The binder covers a mostly helical face of shikimate kinase from a Chitinophagales bacterium, where acidic side chains lie among aliphatic and aromatic ones.

Target sequence: MRIYLIGFMGCGKSTAGKKLAAKMSLPLMDLDKTMEDIEGKKVSEVFAEKGETYFRNLEKDVLHDTTFYTDAIISCGGGTPCFFDNLQWMKQNGVTVYLKATPDFLFSRLKEKKAKRPLIANMDDIELLKYIKTKLSDREKYYLQADIIVQAQDLDVDVLISIIRNYLK

Starting binder, an 80-residue minibinder: MTIEELFNKFSKEIIEAFKEYQESSKTKDFEKNKESKQALFKMFPVKKHQFKKYSKNGDSKVYLEKFVKLIKKLYKKLQK

A model of the two together, with the target as the first chain:
Amino acid sequence: MRIYLIGFMGCGKSTAGKKLAAKMSLPLMDLDKTMEDIEGKKVSEVFAEKGETYFRNLEKDVLHDTTFYTDAIISCGGGTPCFFDNLQWMKQNGVTVYLKATPDFLFSRLKEKKAKRPLIANMDDIELLKYIKTKLSDREKYYLQADIIVQAQDLDVDVLISIIRNYLK
Amino acid sequence: MTIEELFNKFSKEIIEAFKEYQESSKTKDFEKNKESKQALFKMFPVKKHQFKKYSKNGDSKVYLEKFVKLIKKLYKKLQK
């Protein structure tokens, strides 16, 4: 049973993924980290140096490698569900969980760490919030197709485990 | 480095990592077993893609197929 965590950057997929994997005794695969290990550089550098087409094809290939796992937690990138048939592929190959968050919540989390993200590093607060609202609006039509939708703010991992297990009954 | 030398290098690395996992299972060192299993899961897609990048042209396909077959064999043992 594969569990695919999806949601906008800053929603807490990596933290939730680690907690889920630990509590469920499952391996964890982070798609962005895996791509970084493959390329020997950060995903932002891969995107900047090799372009979006290269990045999205690599992302799809790495996503399909998750079928090596019978049981795993997979933390996806914010764009992963939005390209090719990736969302439908994930729904056919496991359970998709959207960590839903408001633009204000995402803003507060991203503001503190924007220097680590070249795309937003030079944005002021107004630009960042507008970027989040616009990009989330574009992407959420994919995220809302997930099998399970939960609120990212104050997420209780034990409650999420119960929801996932009841879904699989 | 030739494609054969790369195959031998990557195969050795994966087999040695798998032996560490097997040893931790025998000794019931649950923390090391968990770490070894996670390391193997991480290693398989990374080495597969690195090998694929190196071998994507022509006669290299035979070694890529052998490498993927090795990964799948070890992976089945890892899951059950």

The binder meets this face with its second and third helices. Every structure here, and every gain, loss or tie, is computed rather than measured. Each trial is made on the baseline, the best design up to that point.

## Trial 1

Given Gln38Ile + His49Val, the variant is expected to fall far short of the baseline in binding. In the baseline's second helix, Gln38 hydrogen-bonds to the backbone of target Leu28, while His49 rests on target Ile38, Asp61 and Val62 and hydrogen-bonds to Asp65. Neither new side chain can make such bonds, but with no reliable pose, the loss cannot be assigned to either.

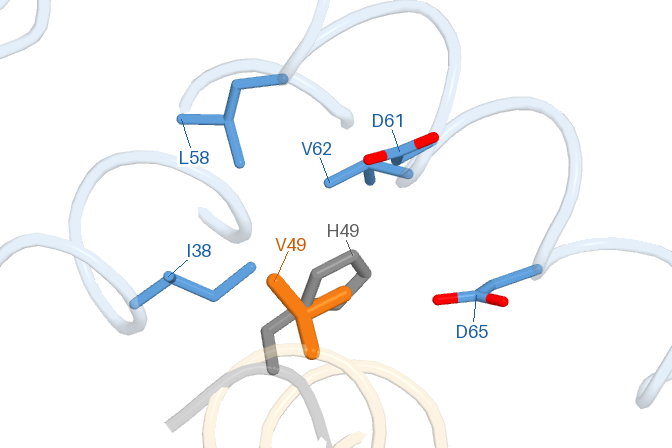
His49Val near target Ile38, Asp61, Val62 and Asp65, with the old side chain gray, the new one orange and target residues blue. Here and below, any dashes link polar atoms that lie close in one sampled model; the text follows the consensus of the predictions, so the two can differ.

## Trial 2

With Gln50Thr, predicted binding deteriorates sharply. Binder Gln50, in the second helix, only grazes target Asp37 and Ile38, yet the variant cannot be placed with confidence. Such light contacts do not explain the drop.

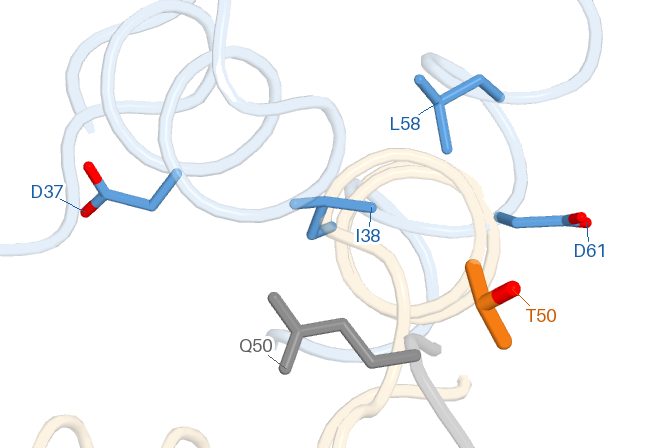
Gln50Thr, overlaid on the earlier pose, near target Asp37 and Ile38.

## Trial 3

The binder with Pro45Ile should, by prediction, bind more avidly, and it becomes the baseline. Pro45 sits against target Met29, Thr34 and Asp65; isoleucine trades Thr34 for Phe68. Binder Gln38, Lys42 and Gln50 gain contacts, though Phe41 loses its backbone hydrogen bond to target Tyr69. Isoleucine probably suits the greasy surface of Met29 and Phe68, and removing proline may also steady the second helix.

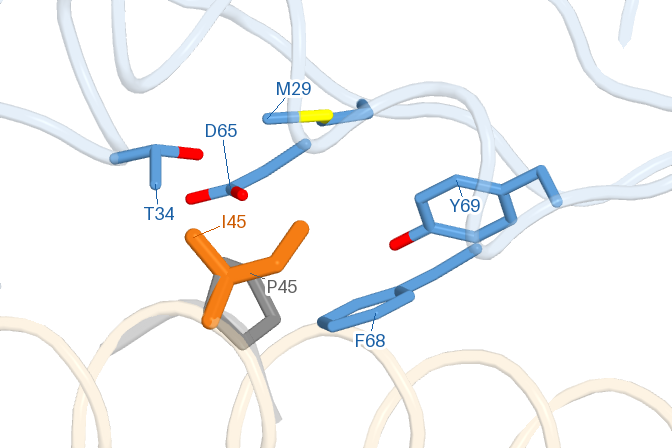
Pro45Ile with target Met29, Thr34, Asp65, Phe68 and Tyr69.

## Trial 4

His49Met + Lys53Glu is expected to bind less well than the baseline. Met49 keeps target Ile38 and Asp61 but loses Val62 and the hydrogen bond to Asp65. Further along the helix, Glu53 gives up lysine's salt bridge with target Glu39 and finds no stable partner, although the like-charge pairing with target Lys50 is gone. Either substitution could be responsible.

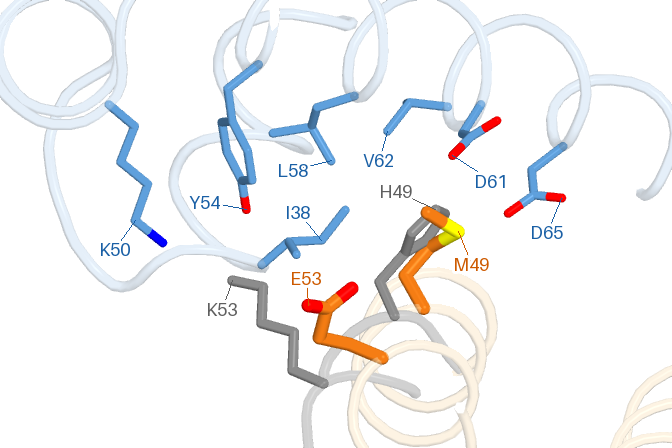
His49Met + Lys53Glu with target Ile38, Lys50, Asp61, Val62 and Asp65.

## Trial 5

Under Lys34Met + Ile45Glu, modelled binding falls steeply, and no dependable pose emerges. Binder Lys34, in the second helix, only brushes target Ala21, Ala22 and Leu26, whereas Ile45 lies on Met29, Asp65 and Phe68. A carboxylate beside Asp65 and hydrophobic side chains is a plausible cause, but it is not tested alone.

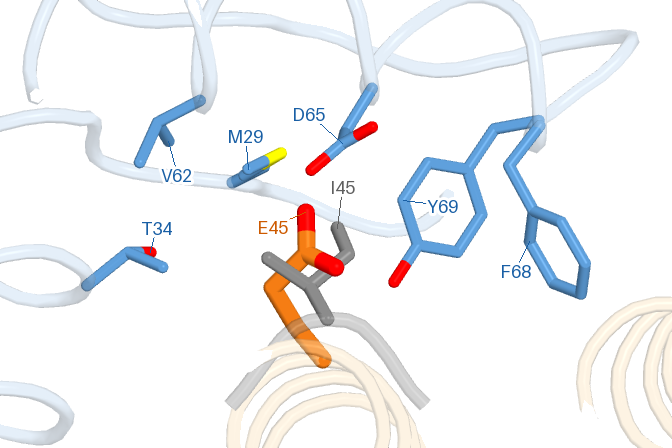
Ile45Glu near target Met29, Asp65, Phe68 and Tyr69.

## Trial 6

The binder with Ile71Tyr is predicted to bind about as avidly as the baseline and is not kept. Both side chains reach target Phe68 from the third helix. Binder Phe41 and Val68 gain packing while Ile45, Val46 and His49 lose some, so the ring seems merely to redistribute contact.

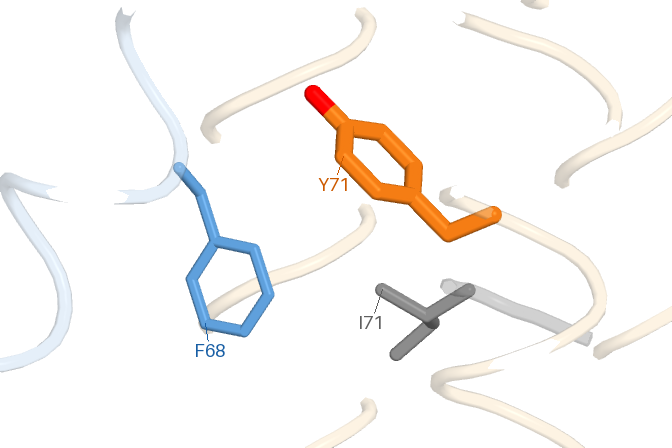
Ile71Tyr beside target Phe68.

## Trial 7

Given Val46Ile, the variant is expected to roughly equal the baseline, so valine stays. Either residue leans from the second helix onto target Asp37 and Ile38. The extra carbon finds no new partner, and binder Lys42 stops packing against Asp37.

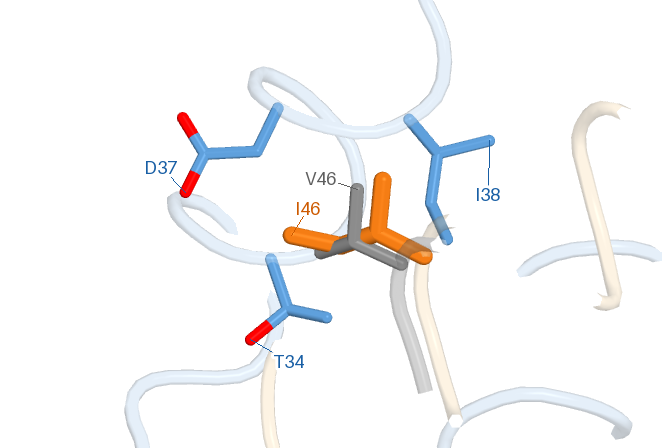
Val46Ile with target Thr34, Asp37 and Ile38.

## Trial 8

With His49Leu, predicted binding holds steady, and the baseline stands. Leucine covers target Ile38, Asp61 and Val62 as histidine does, without the hydrogen bond to Asp65, against which binder Lys48 now packs. That bond appears dispensable when the packing survives.

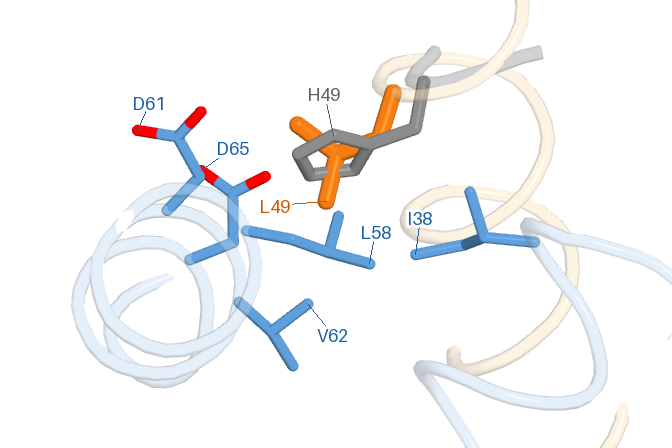
His49Leu with target Ile38, Asp61, Val62 and Asp65.

## Trial 9

The binder with Gln38Asn is expected to bind more avidly and becomes the baseline. The shorter amide stays on target Pro27 but loses the hydrogen bond to Leu28. Binder Phe41 gains target Phe68, while Ile45 leaves Met29. The helix may settle differently, though these contacts do not clearly account for the gain.

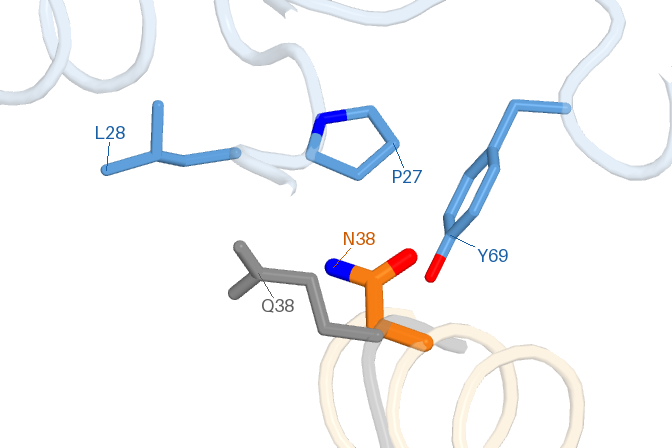
Gln38Asn with target Pro27, Leu28 and Tyr69.

## Trial 10

Lys34Met + Phe44Ile is expected to fall short of the baseline. Where lysine skims target Ser25, Met34 lies along Ser25, Leu26 and Pro27, and binder Asn38 gains a backbone partner in target Leu28. Ile44, in the second helix, still touches target Phe68, but binder Tyr75 loses its hydrogen bond to that residue's backbone. A weaker hold around Phe68 may outweigh the added packing, although the substitutions are not separated.

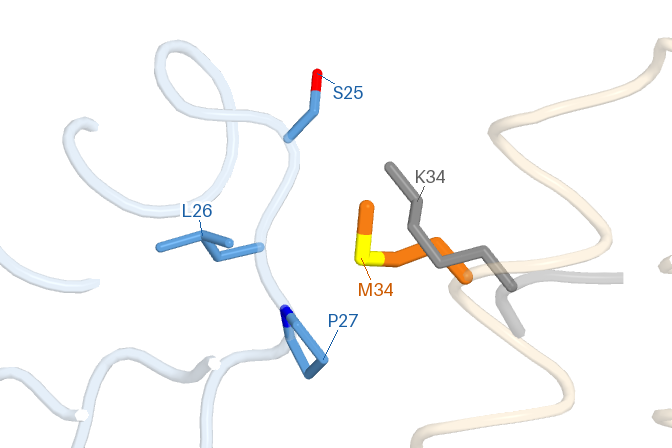
Lys34Met with target Ser25, Leu26 and Pro27.

## Trial 11

With Phe41Leu + His49Leu, modelled binding improves, and both enter the baseline. Leu41, in the second helix, keeps phenylalanine's contacts with target Phe68 and Tyr69, and binder Ile45 now reaches Tyr69. Leu49 retains target Ile38, Asp61 and Val62 but loses Leu58 and the bond to Asp65. A smaller residue at 41 may let the helix fit better against the rings. His49Leu was neutral only on an earlier baseline, however, so the credit stays with the pair.

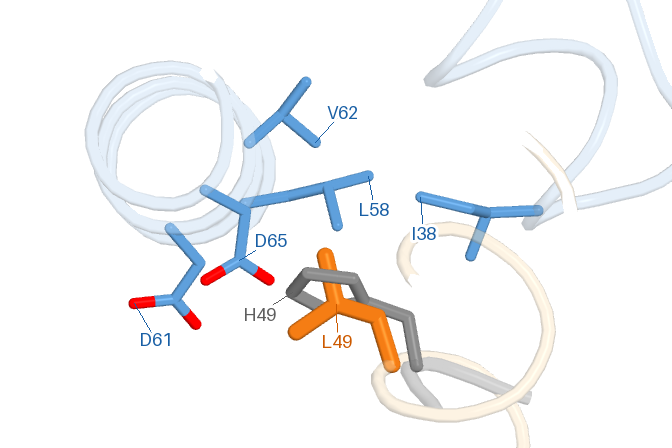
His49Leu with target Ile38, Leu58, Asp61, Val62 and Asp65.

## Trial 12

The binder with Tyr75His should bind about as avidly in the model, and tyrosine stays. From the third helix, either ring packs against target Phe68 and hydrogen-bonds to its backbone, which probably explains the tie.

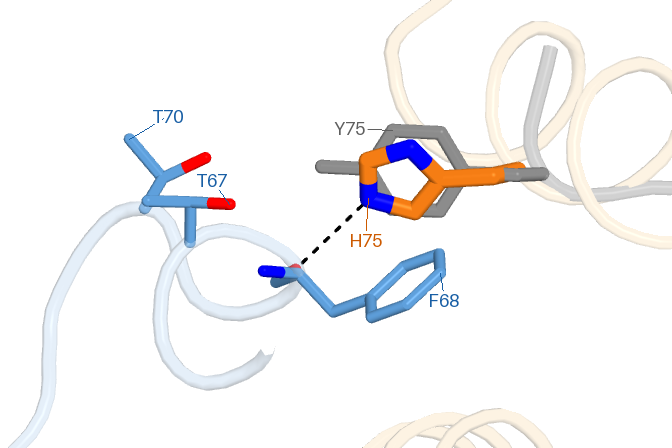
Tyr75His with target Thr67, Phe68 and Thr70.

## Trial 13

Given Ile45Leu + Val46Pro, the variant is expected to bind far less well than the baseline. Leu45 leaves target Phe68 and picks up Met29, Thr66 and a backbone hydrogen bond to Tyr69; Pro46 trades target Ile38 for Thr34. Binder Asn38 loses Pro27, and Lys42 its salt bridge with Asp37. Proline may distort the helix and shift the interface, but leucine's share is unknown.

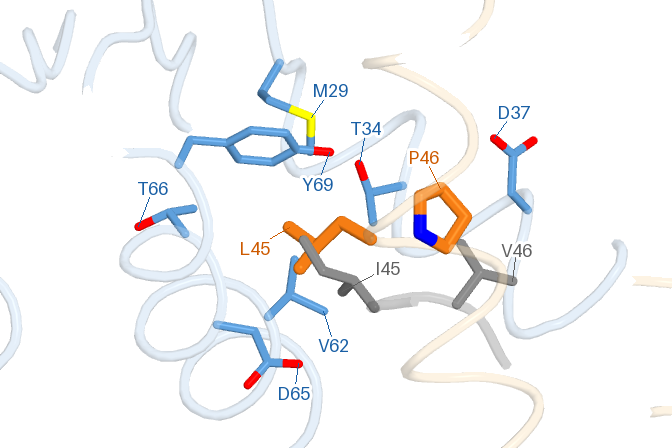
Ile45Leu + Val46Pro with target Met29, Thr34, Asp37, Asp65, Thr66 and Tyr69.

## Trial 14

With Lys42Tyr + Gln50Thr, predicted binding improves, and the pair is carried forward. In the second helix, Lys42 touches target Thr34 and forms a salt bridge with Asp37; tyrosine packs against and hydrogen-bonds to both. Thr50 gives up glutamine's hydrogen bonds to the backbone of target Asp37 and Ile38. Binder Lys34 gains a bond to the Ser25 backbone, and Asn38 engages Tyr69. Tyrosine's ring and hydroxyl plausibly suit this polar patch, but it is never tried alone. Gln50Thr, so costly by itself in trial 2, evidently depends on context.

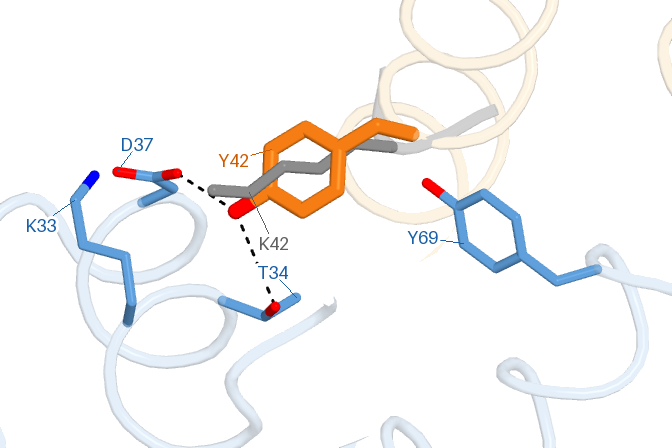
Lys42Tyr with target Lys33, Thr34, Asp37 and Tyr69.

## Trial 15

The binder with Lys53Glu is predicted to bind far less avidly, with no trustworthy pose. Lys53 forms a salt bridge with target Glu39 and hydrogen-bonds to the Ile38 backbone. Glutamate can do neither and would likely repel Glu39. In keeping with trial 4, these attractions seem to outweigh lysine's closeness to target Lys50.

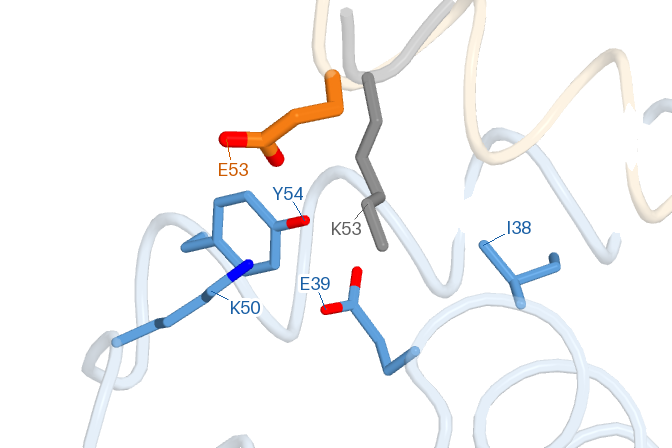
Lys53Glu, overlaid on the earlier pose, near target Ile38, Glu39, Lys50 and Tyr54.

## Trial 16

Ala39Glu + Lys80Gln is expected to roughly match the baseline and is not kept. Binder position 39, in the second helix, and position 80, at the chain's end, make no lasting target contact before or after, which likely explains the indifference.

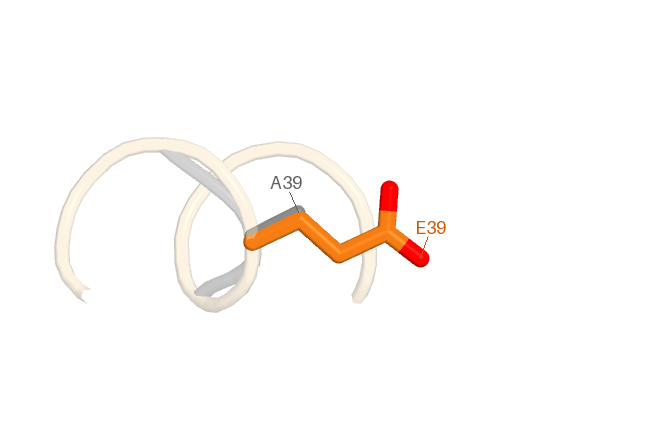
Ala39Glu, with no target residue close enough to be drawn.

## The final design

The best design comes from trial 14 and carries Gln38Asn + Phe41Leu + Lys42Tyr + Pro45Ile + His49Leu + Gln50Thr. It is predicted to bind far better than the start, with a confidently modelled interface.

Final binder: MTIEELFNKFSKEIIEAFKEYQESSKTKDFEKNKESKNALLYMFIVKKLTFKKYSKNGDSKVYLEKFVKLIKKLYKKLQK

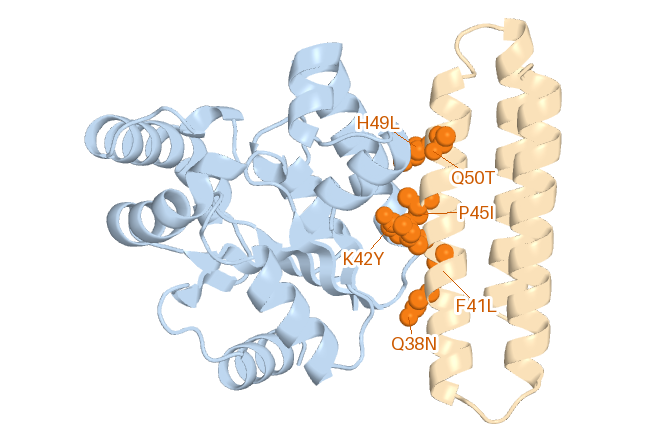
The final complex, with the target pale blue, the binder pale orange and side chains that differ from the start as orange spheres.

## What this target wants

The predictions favor a second helix with a hydrophobic stripe. Binder Leu41, Phe44 and Ile45 cover target Phe68 and Tyr69, with Ile45 also reaching Met29, while Leu49, or histidine, covers target Ile38 and Val62. The third helix adds a bulky residue at 71 and a hydrogen-bonding ring at 75 against Phe68, where the alternatives tried make little difference.

Around the stripe, the favored design is polar: Asn38 by target Pro27 and Tyr69, Tyr42 on target Thr34 and Asp37, and binder Lys48, Lys52 and Lys53 paired with target Asp65, Asp61 and Glu39, respectively.

The clearest thing to avoid is an acid at binder position 53. Glutamate at 45, proline at 46 and methionine at 34 are also suspect, though each appears only alongside another substitution. Shortening Gln50 is risky, and is favored only in the design that also gains Tyr42.